The target is a DUF306 domain-containing protein from Leucobacter.

Target sequence: MDAAEDARDDAAETTIASEVVGTWKAEEAGDVAAELTFESGGALSGSDGCNTLTGRWEADETRIEFDDVAITQKECIGIEPWLGRLDEATLSGDTLTIFDEAETQIGTLHRS

Starting nanobody, numbered sequentially along the chain: EVQLVESGGGVVQPGRSLRLSCAASGFTFRFKKMHWVRQAPGKGLEWIGYIRSGGETDYNPSLKSLVTISRDDSTNTLYLQMNSLRAEDTAIYYCAKRGSVQPEGESPFDFAYWGKGTLVTVSS

Modelled complex:
Amino acid sequence: MDAAEDARDDAAETTIASEVVGTWKAEEAGDVAAELTFESGGALSGSDGCNTLTGRWEADETRIEFDDVAITQKECIGIEPWLGRLDEATLSGDTLTIFDEAETQIGTLHRS
Amino acid sequence: EVQLVESGGGVVQPGRSLRLSCAASGFTFRFKKMHWVRQAPGKGLEWIGYIRSGGETDYNPSLKSLVTISRDDSTNTLYLQMNSLRAEDTAIYYCAKRGSVQPEGESPFDFAYWGKGTLVTVSS
Repeated sequence: MDAAEDARDDAAETTIASEVVGTWKAEEAGDVAAELTFESGGALSGSDGCNTLTGRWEADETRIEFDDVAITQKECIGIEPWLGRLDEATLSGDTLTIFDEAETQIGTLHRS
Repeated sequence: EVQLVESGGGVVQPGRSLRLSCAASGFTFRFKKMHWVRQAPGKGLEWIGYIRSGGETDYNPSLKSLVTISRDDSTNTLYLQMNSLRAEDTAIYYCAKRGSVQPEGESPFDFAYWGKGTLVTVSS
């Protein structure tokens, strides 16, 4: 398989995957900001504004799925975090929309 | 709604092989890590192994030479191949899946979803 065909196939199968790599942050005022960082190898890290998350992500042409996400269990007084309920996401431009296991939108993050 | 249904159990002679299946529905199977767990009569749960998205596996070291986990993402099916079965492999075999997010420090058997199990009896 020549290099040109390999590059073409990788690009076609990783459009969302290539675009999501990086750090994404919530813009909510008054709360500790939620954030996620996507690494090109599938590693995921972040914070829900209180606890830290570590895990993995995968993507196809339409969505991002999260798996193996561990979250710390610090007591979060006066804070109502939402990122710990994540299950999947969609990407549109610079907006990453996060859904829970019930396919309910739980928040948005923006490219930083 | 997540559902996991095991099949393929039954009575088998020592030294034989058996393949178990787990039909999955209600989630995007190809993205999720899946586990096999067993419980022998009168004993605690024993983790067998997992298979990740993309096919990477890891096994309980005591069982690694006896089992192979595979998946078919086109049919949403998880498999457990068991070879050279022994009487001590008699157990109920479960497929299991964790939730997308798990609190740190939880028990290794805190799976969010379990199948009903399929009984394997190894008997001459």

All structures and binding outcomes here come from computed models of the complex and its interface, not from measurements.

## Trial 1: S53N/S100R

Binder Ser53 in CDR2 grazes target Glu58, while Ser100 in CDR3 hydrogen-bonds to target Val69, Asp87 and Glu101. With both replaced, predicted binding is reduced, and the starting design remains the incumbent.

Asn53 bonds to Glu58, and Arg100 forms salt bridges with Asp87 and Glu101. However, binder Lys32 loses its own bridge to Asp87, and binder Val101 leaves target Gly84 and Leu86. The arginine may be displacing useful neighbours, though the two substitutions cannot be judged separately.

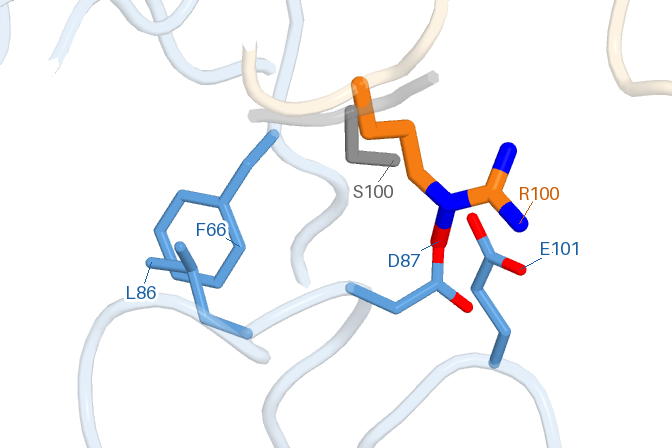
S100R, with the old side chain in gray, the new one in orange, and target Phe66, Leu86, Asp87 and Glu101 in blue. Here and below, any dashes link polar atoms that lie close in one sampled model; some don't hold up in repeat predictions, and the text doesn't count them.

## Trial 2: K32R

In the binder's CDR1, Lys32 makes salt bridges with target Glu65 and Asp87 and a hydrogen bond to the Phe66 backbone. Arginine improves predicted binding and is carried forward.

Arg32 keeps those interactions and adds packing and a salt bridge with target Asp67. Its broad guanidinium group can donate hydrogen bonds in several directions, which probably suits this acidic cluster better than lysine's single amine.

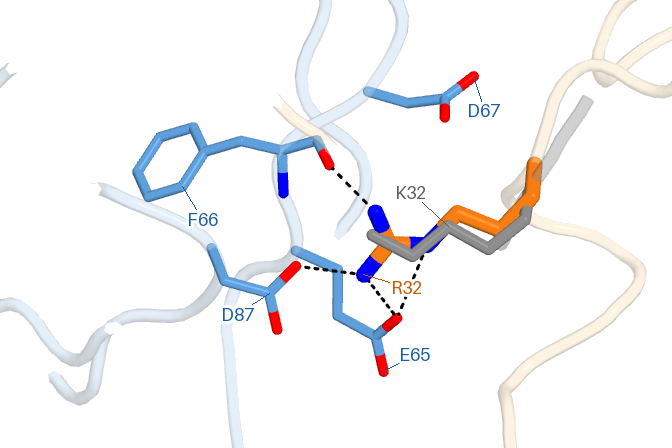
K32R among target Glu65, Phe66, Asp67 and Asp87.

## Trial 3: K33S

The next binder residue, Lys33, packs against target Asp68 in a salt bridge, while its backbone bonds to Asp67. Predicted binding is improved with serine, which joins the incumbent.

Ser33 retains the backbone bond and hydrogen-bonds to both aspartates. The gain comes even though binder Arg32 loses its bridge to Asp67 and Ser100 loses its bonds to target Phe66 and Val69. A short hydroxyl may fit here better than a long, flexible cation, despite the negative surface.

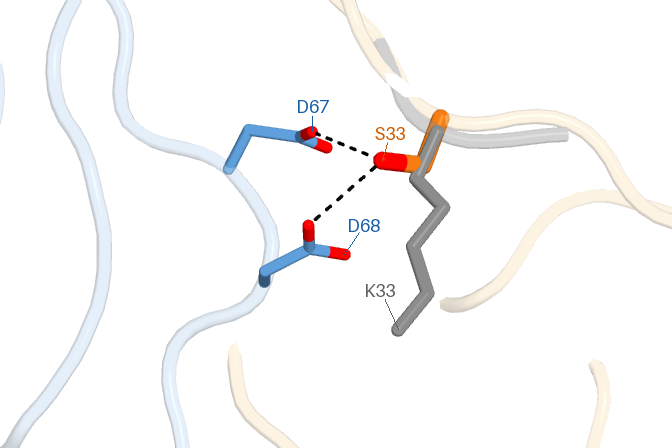
K33S beside target Asp67 and Asp68.

## Trial 4: F31L

Binder Phe31 in CDR1 lies across target Glu58, Ala59, Asp60 and Glu65. Leucine reduces predicted binding, so phenylalanine stays.

Leu31 touches the same residues, but hydrogen bonds disappear between binder Ser33 and target Asp68, and between binder Ser53 and target Glu58. A flat ring may seat the loop better than a branched chain does.

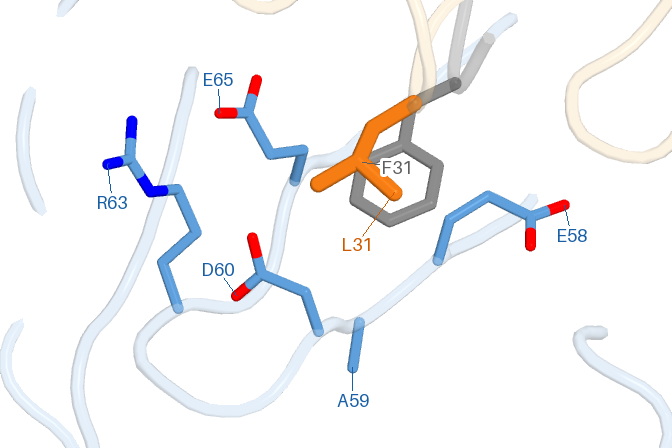
F31L against target Glu58, Ala59, Asp60, Arg63 and Glu65.

## Trial 5: S33N

The incumbent's Ser33 hydrogen-bonds to target Asp67 and Asp68. With asparagine, predicted binding is sharply reduced, and the substitution is dropped.

Asn33 keeps only the backbone bond to Asp67. An amide can also donate hydrogen bonds, but its greater reach and different geometry apparently miss the acceptors that serine finds.

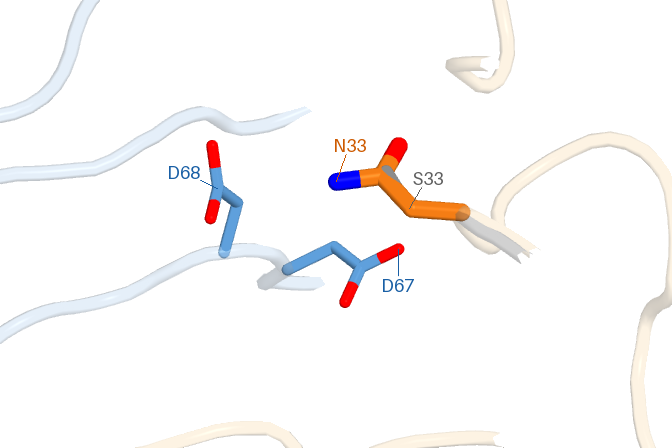
S33N next to target Asp67 and Asp68.

## Trial 6: Q102M/P103W

In CDR3, binder Gln102 pairs backbone to backbone with target Val69 and Ile71, and Pro103 rests on target Gln73. The double substitution leaves predicted binding essentially unchanged, and the incumbent stands.

Met102 preserves the pairing, which needs no particular side chain. Trp103 covers target Ile71, Gln73 and Gly84, but binder Val101 loses its contact with Gly84, so the added bulk may simply trade one contact for another.

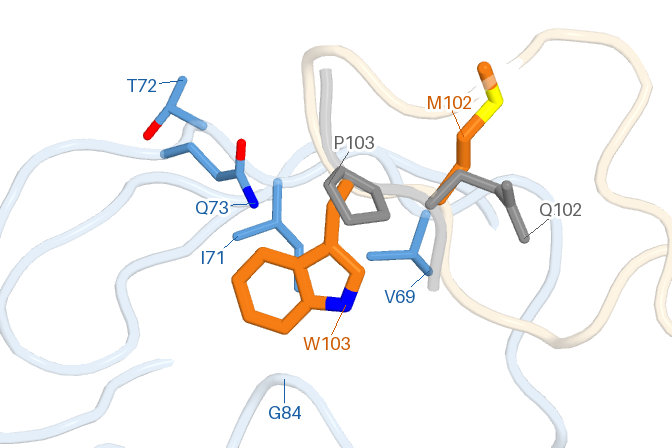
Q102M/P103W with target Val69, Ile71, Thr72, Gln73 and Gly84.

## Trial 7: S100H

Binder Ser100 currently sits against target Asp87 and Glu101. Histidine greatly reduces predicted binding and is not kept.

His100 still touches Asp87 and hydrogen-bonds to Glu101, but binder Arg32 loses its bond to the target Phe66 backbone. As in trial 1, a larger residue at 100 coincides with a loss at 32, suggesting that the two positions share limited space.

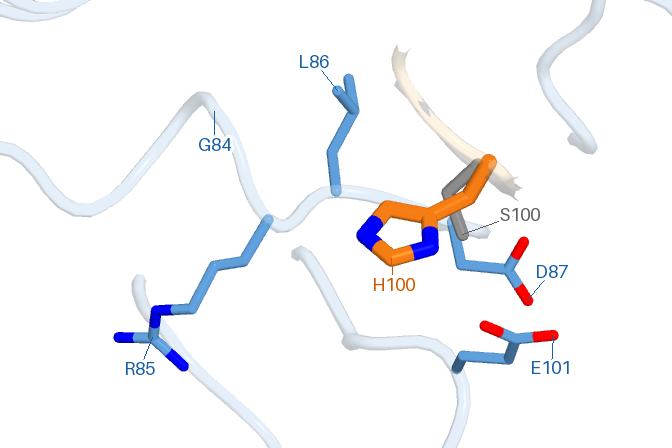
S100H near target Gly84, Arg85, Leu86, Asp87 and Glu101.

## Trial 8: F31Q

Glutamine replaces the binder ring that covers target Glu58, Ala59, Asp60 and Glu65. Predicted binding is strongly reduced, and Phe31 is retained.

The variant cannot be placed reliably on the target, so there are no new contacts to interpret. Plausibly, a flexible polar chain cannot replace the ring's broad packing surface.

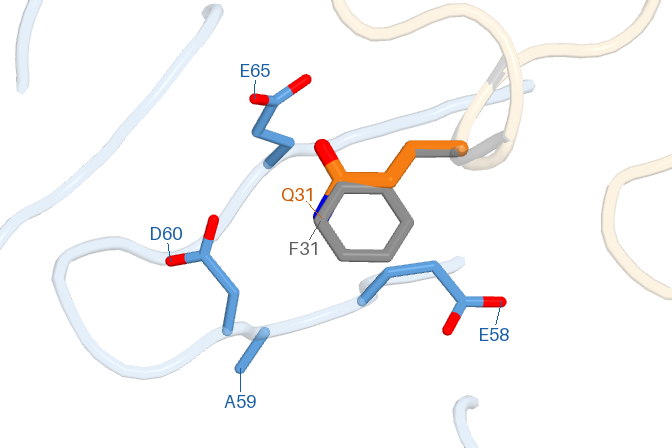
F31Q laid onto the incumbent's pose, with target Glu58, Ala59, Asp60 and Glu65.

## Trial 9: R32D

This substitution reverses the charge of binder Arg32, which bridges target Glu65 and Asp87, leans on Asp67 and bonds to the Phe66 backbone. The result is a large reduction in predicted binding, so arginine stays.

No dependable binding arrangement emerges. The likely cause is that aspartate both removes the salt bridges and brings negative charge into an acidic cluster.

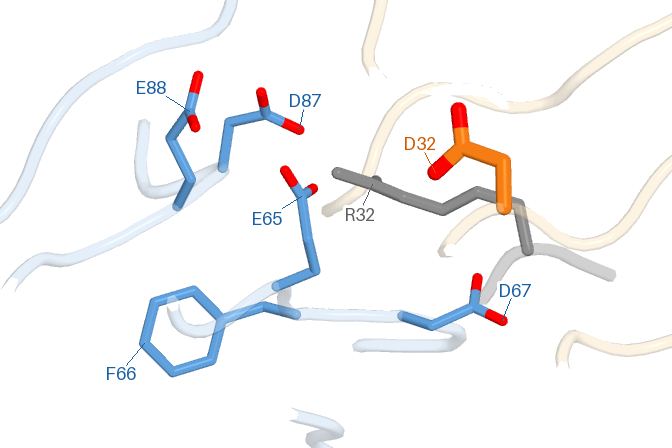
R32D with target Glu65, Phe66, Asp67, Asp87 and Glu88.

## Trial 10: R30Q

Binder Arg30 in CDR1 has a salt bridge to target Asp60 in the starting design, but only brushes it in the incumbent. Predicted binding is about the same with glutamine, which is not adopted.

Gln30 makes no consistent target contact, suggesting that this peripheral charge contributes little.

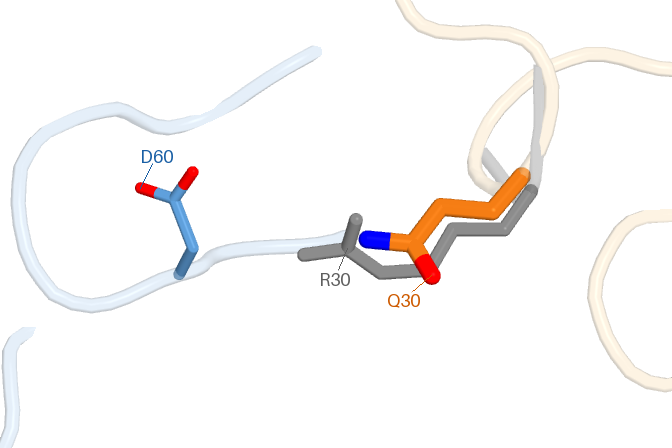
R30Q and target Asp60.

## Trial 11: E104S

Binder Glu104 in CDR3 packs against target Ile71 and Thr72, and its backbone bonds to Ile71 and Gln73. Shortening it to serine reduces predicted binding, and the incumbent holds.

Ser104 keeps only the backbone pairing with Ile71, and binder Ser33 also loses its bond to target Asp68. Glutamate makes no salt bridge here, so its value probably lies in the packing of its carbon chain.

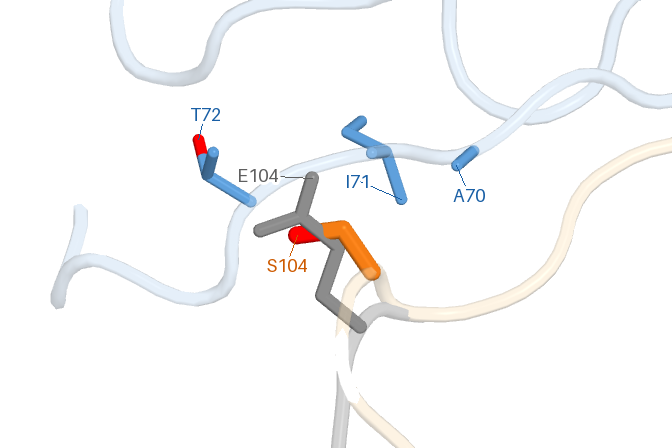
E104S beside target Ala70, Ile71 and Thr72.

## Trial 12: G99S/E104I

In CDR3, binder Gly99 scarcely reaches target Glu101, while Glu104 lies along target Ile71 and Thr72. Together the substitutions improve predicted binding, and both enter the incumbent.

Ser99 hydrogen-bonds to Glu101. Ile104 keeps the backbone bonds and extends the packing to target Ala70, and binder Ser100 regains its bonds to target Phe66 and Val69. A nonpolar side chain plausibly suits the Ala70 to Thr72 stretch, but neither substitution is tested alone, so the credit belongs to the pair.

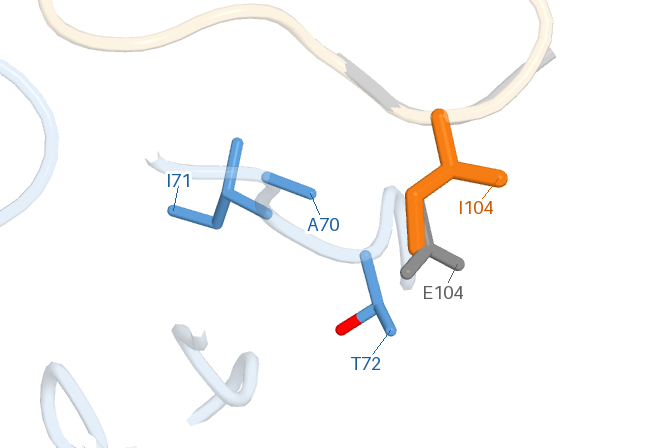
E104I against target Ala70, Ile71 and Thr72.

## Trial 13: Q102F/P103T

Binder Gln102 holds target Val69 and Ile71 through its backbone, and Pro103 now touches target Ile71 and Gln73. Predicted binding is effectively unchanged, so neither substitution is kept.

Phe102 preserves the pairing and adds packing with target Asp68, Val69 and Ala70, whereas Thr103 touches only Gln73. Gain and loss may cancel, or these side chains may matter less than the backbone.

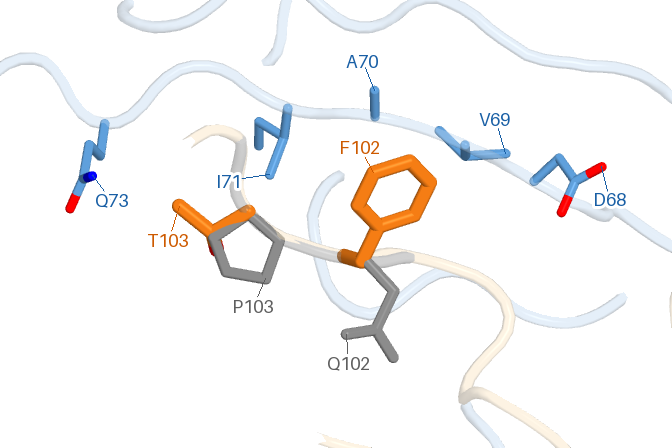
Q102F/P103T with target Asp68, Val69, Ala70, Ile71 and Gln73.

## Trial 14: R32W

Binder Arg32 lies against target Glu65 and Asp67, bridges Glu65 and Asp87, and bonds to the Phe66 and Asp87 backbones. With tryptophan, predicted binding is severely reduced, and the variant is set aside.

The model gives no trustworthy placement for it. Size alone seems insufficient, since a rigid, neutral indole lacks arginine's charge and most of its hydrogen-bond donors.

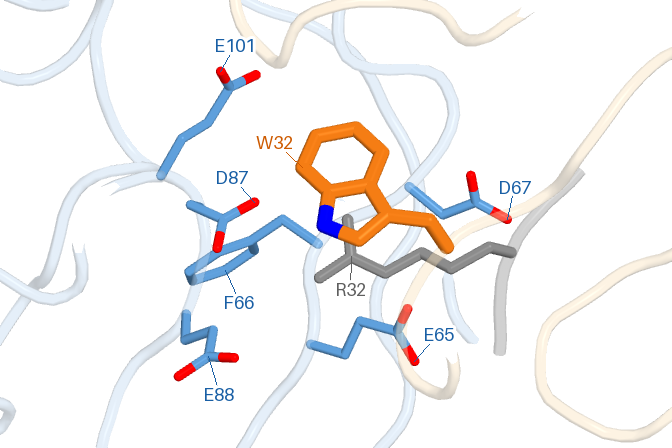
R32W among target Glu65, Phe66, Asp67, Asp87, Glu88 and Glu101.

## Trial 15: S33H/S100H

Binder Ser33 bonds to target Asp67 and Asp68, and Ser100 to target Phe66, Val69, Asp87 and Glu101. Histidine at both sites reduces predicted binding by a wide margin, so the serines remain.

His33 bonds only to Asp68. His100 is well connected, with hydrogen bonds to target Asp68, Val69, Leu86 and Asp87. Binder Arg32 regains a bridge to Asp67 but loses its packing and its bond to the Asp87 backbone. Crowding is a reasonable inference, consistent with trials 5 and 7.

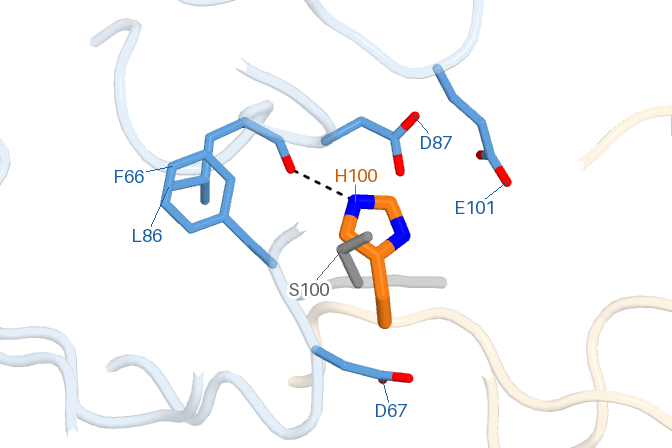
S100H with target Phe66, Asp67, Leu86, Asp87 and Glu101.

## Trial 16: F31Y

Tyrosine adds a hydroxyl to binder Phe31, which rests on target Glu58, Ala59, Asp60 and Glu65. Predicted binding is reduced, leaving the incumbent in place.

Tyr31 gains a hydrogen bond to the Ala59 backbone but loses contact with Asp60. Accommodating the hydroxyl may shift the ring or cost more in lost hydration than the bond repays.

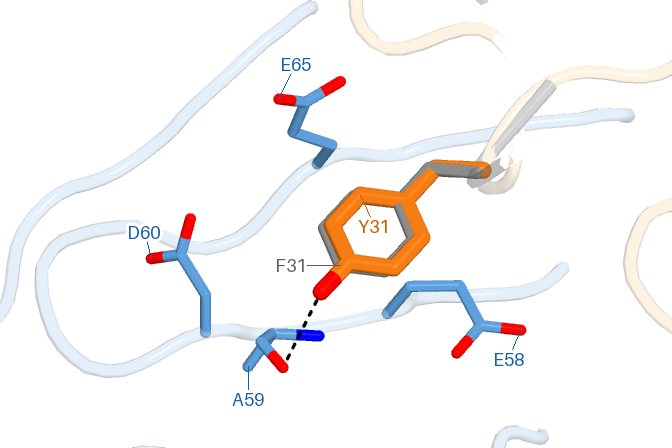
F31Y against target Glu58, Ala59, Asp60 and Glu65.

## What this target wants from a binder

The best design is the one from trial 12, carrying K32R/K33S/G99S/E104I. Its predicted binding is greatly improved over the start, and its interface is modelled with confidence.

Final sequence: EVQLVESGGGVVQPGRSLRLSCAASGFTFRFRSMHWVRQAPGKGLEWIGYIRSGGETDYNPSLKSLVTISRDDSTNTLYLQMNSLRAEDTAIYYCAKRSSVQPIGESPFDFAYWGKGTLVTVSS

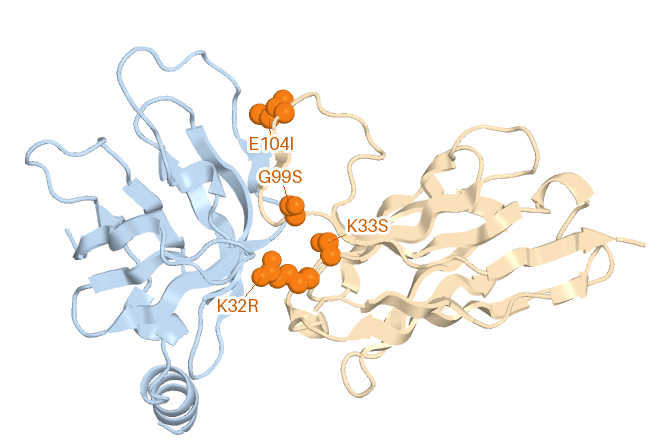
The final complex, with the target in pale blue, the binder in pale orange and the side chains that differ from the start as orange spheres.

In the binder's CDR1, the predictions favor phenylalanine at 31 for flat packing, arginine at 32 for the target's acidic cluster, and serine at 33 for close hydrogen bonds to target Asp67 and Asp68.

In CDR3, they favor a small serine at 100 and backbone pairing with target Val69 and Ile71. Binder Val101, never varied, supplies nonpolar packing alongside. Serine at 99 and isoleucine at 104 are favored together, offering a hydrogen bond and a packing surface. Binder positions 30, 102 and 103 tolerate the substitutions tried without a clear gain.

The predictions argue against an acidic or bulky aromatic residue at 32, larger residues at 33 or 100, trimming 104 to serine, and even conservative replacements of Phe31. Although this face of the target is acidic, an extra salt bridge or hydrogen bond is not expected to help if it disturbs the fit of its neighbours.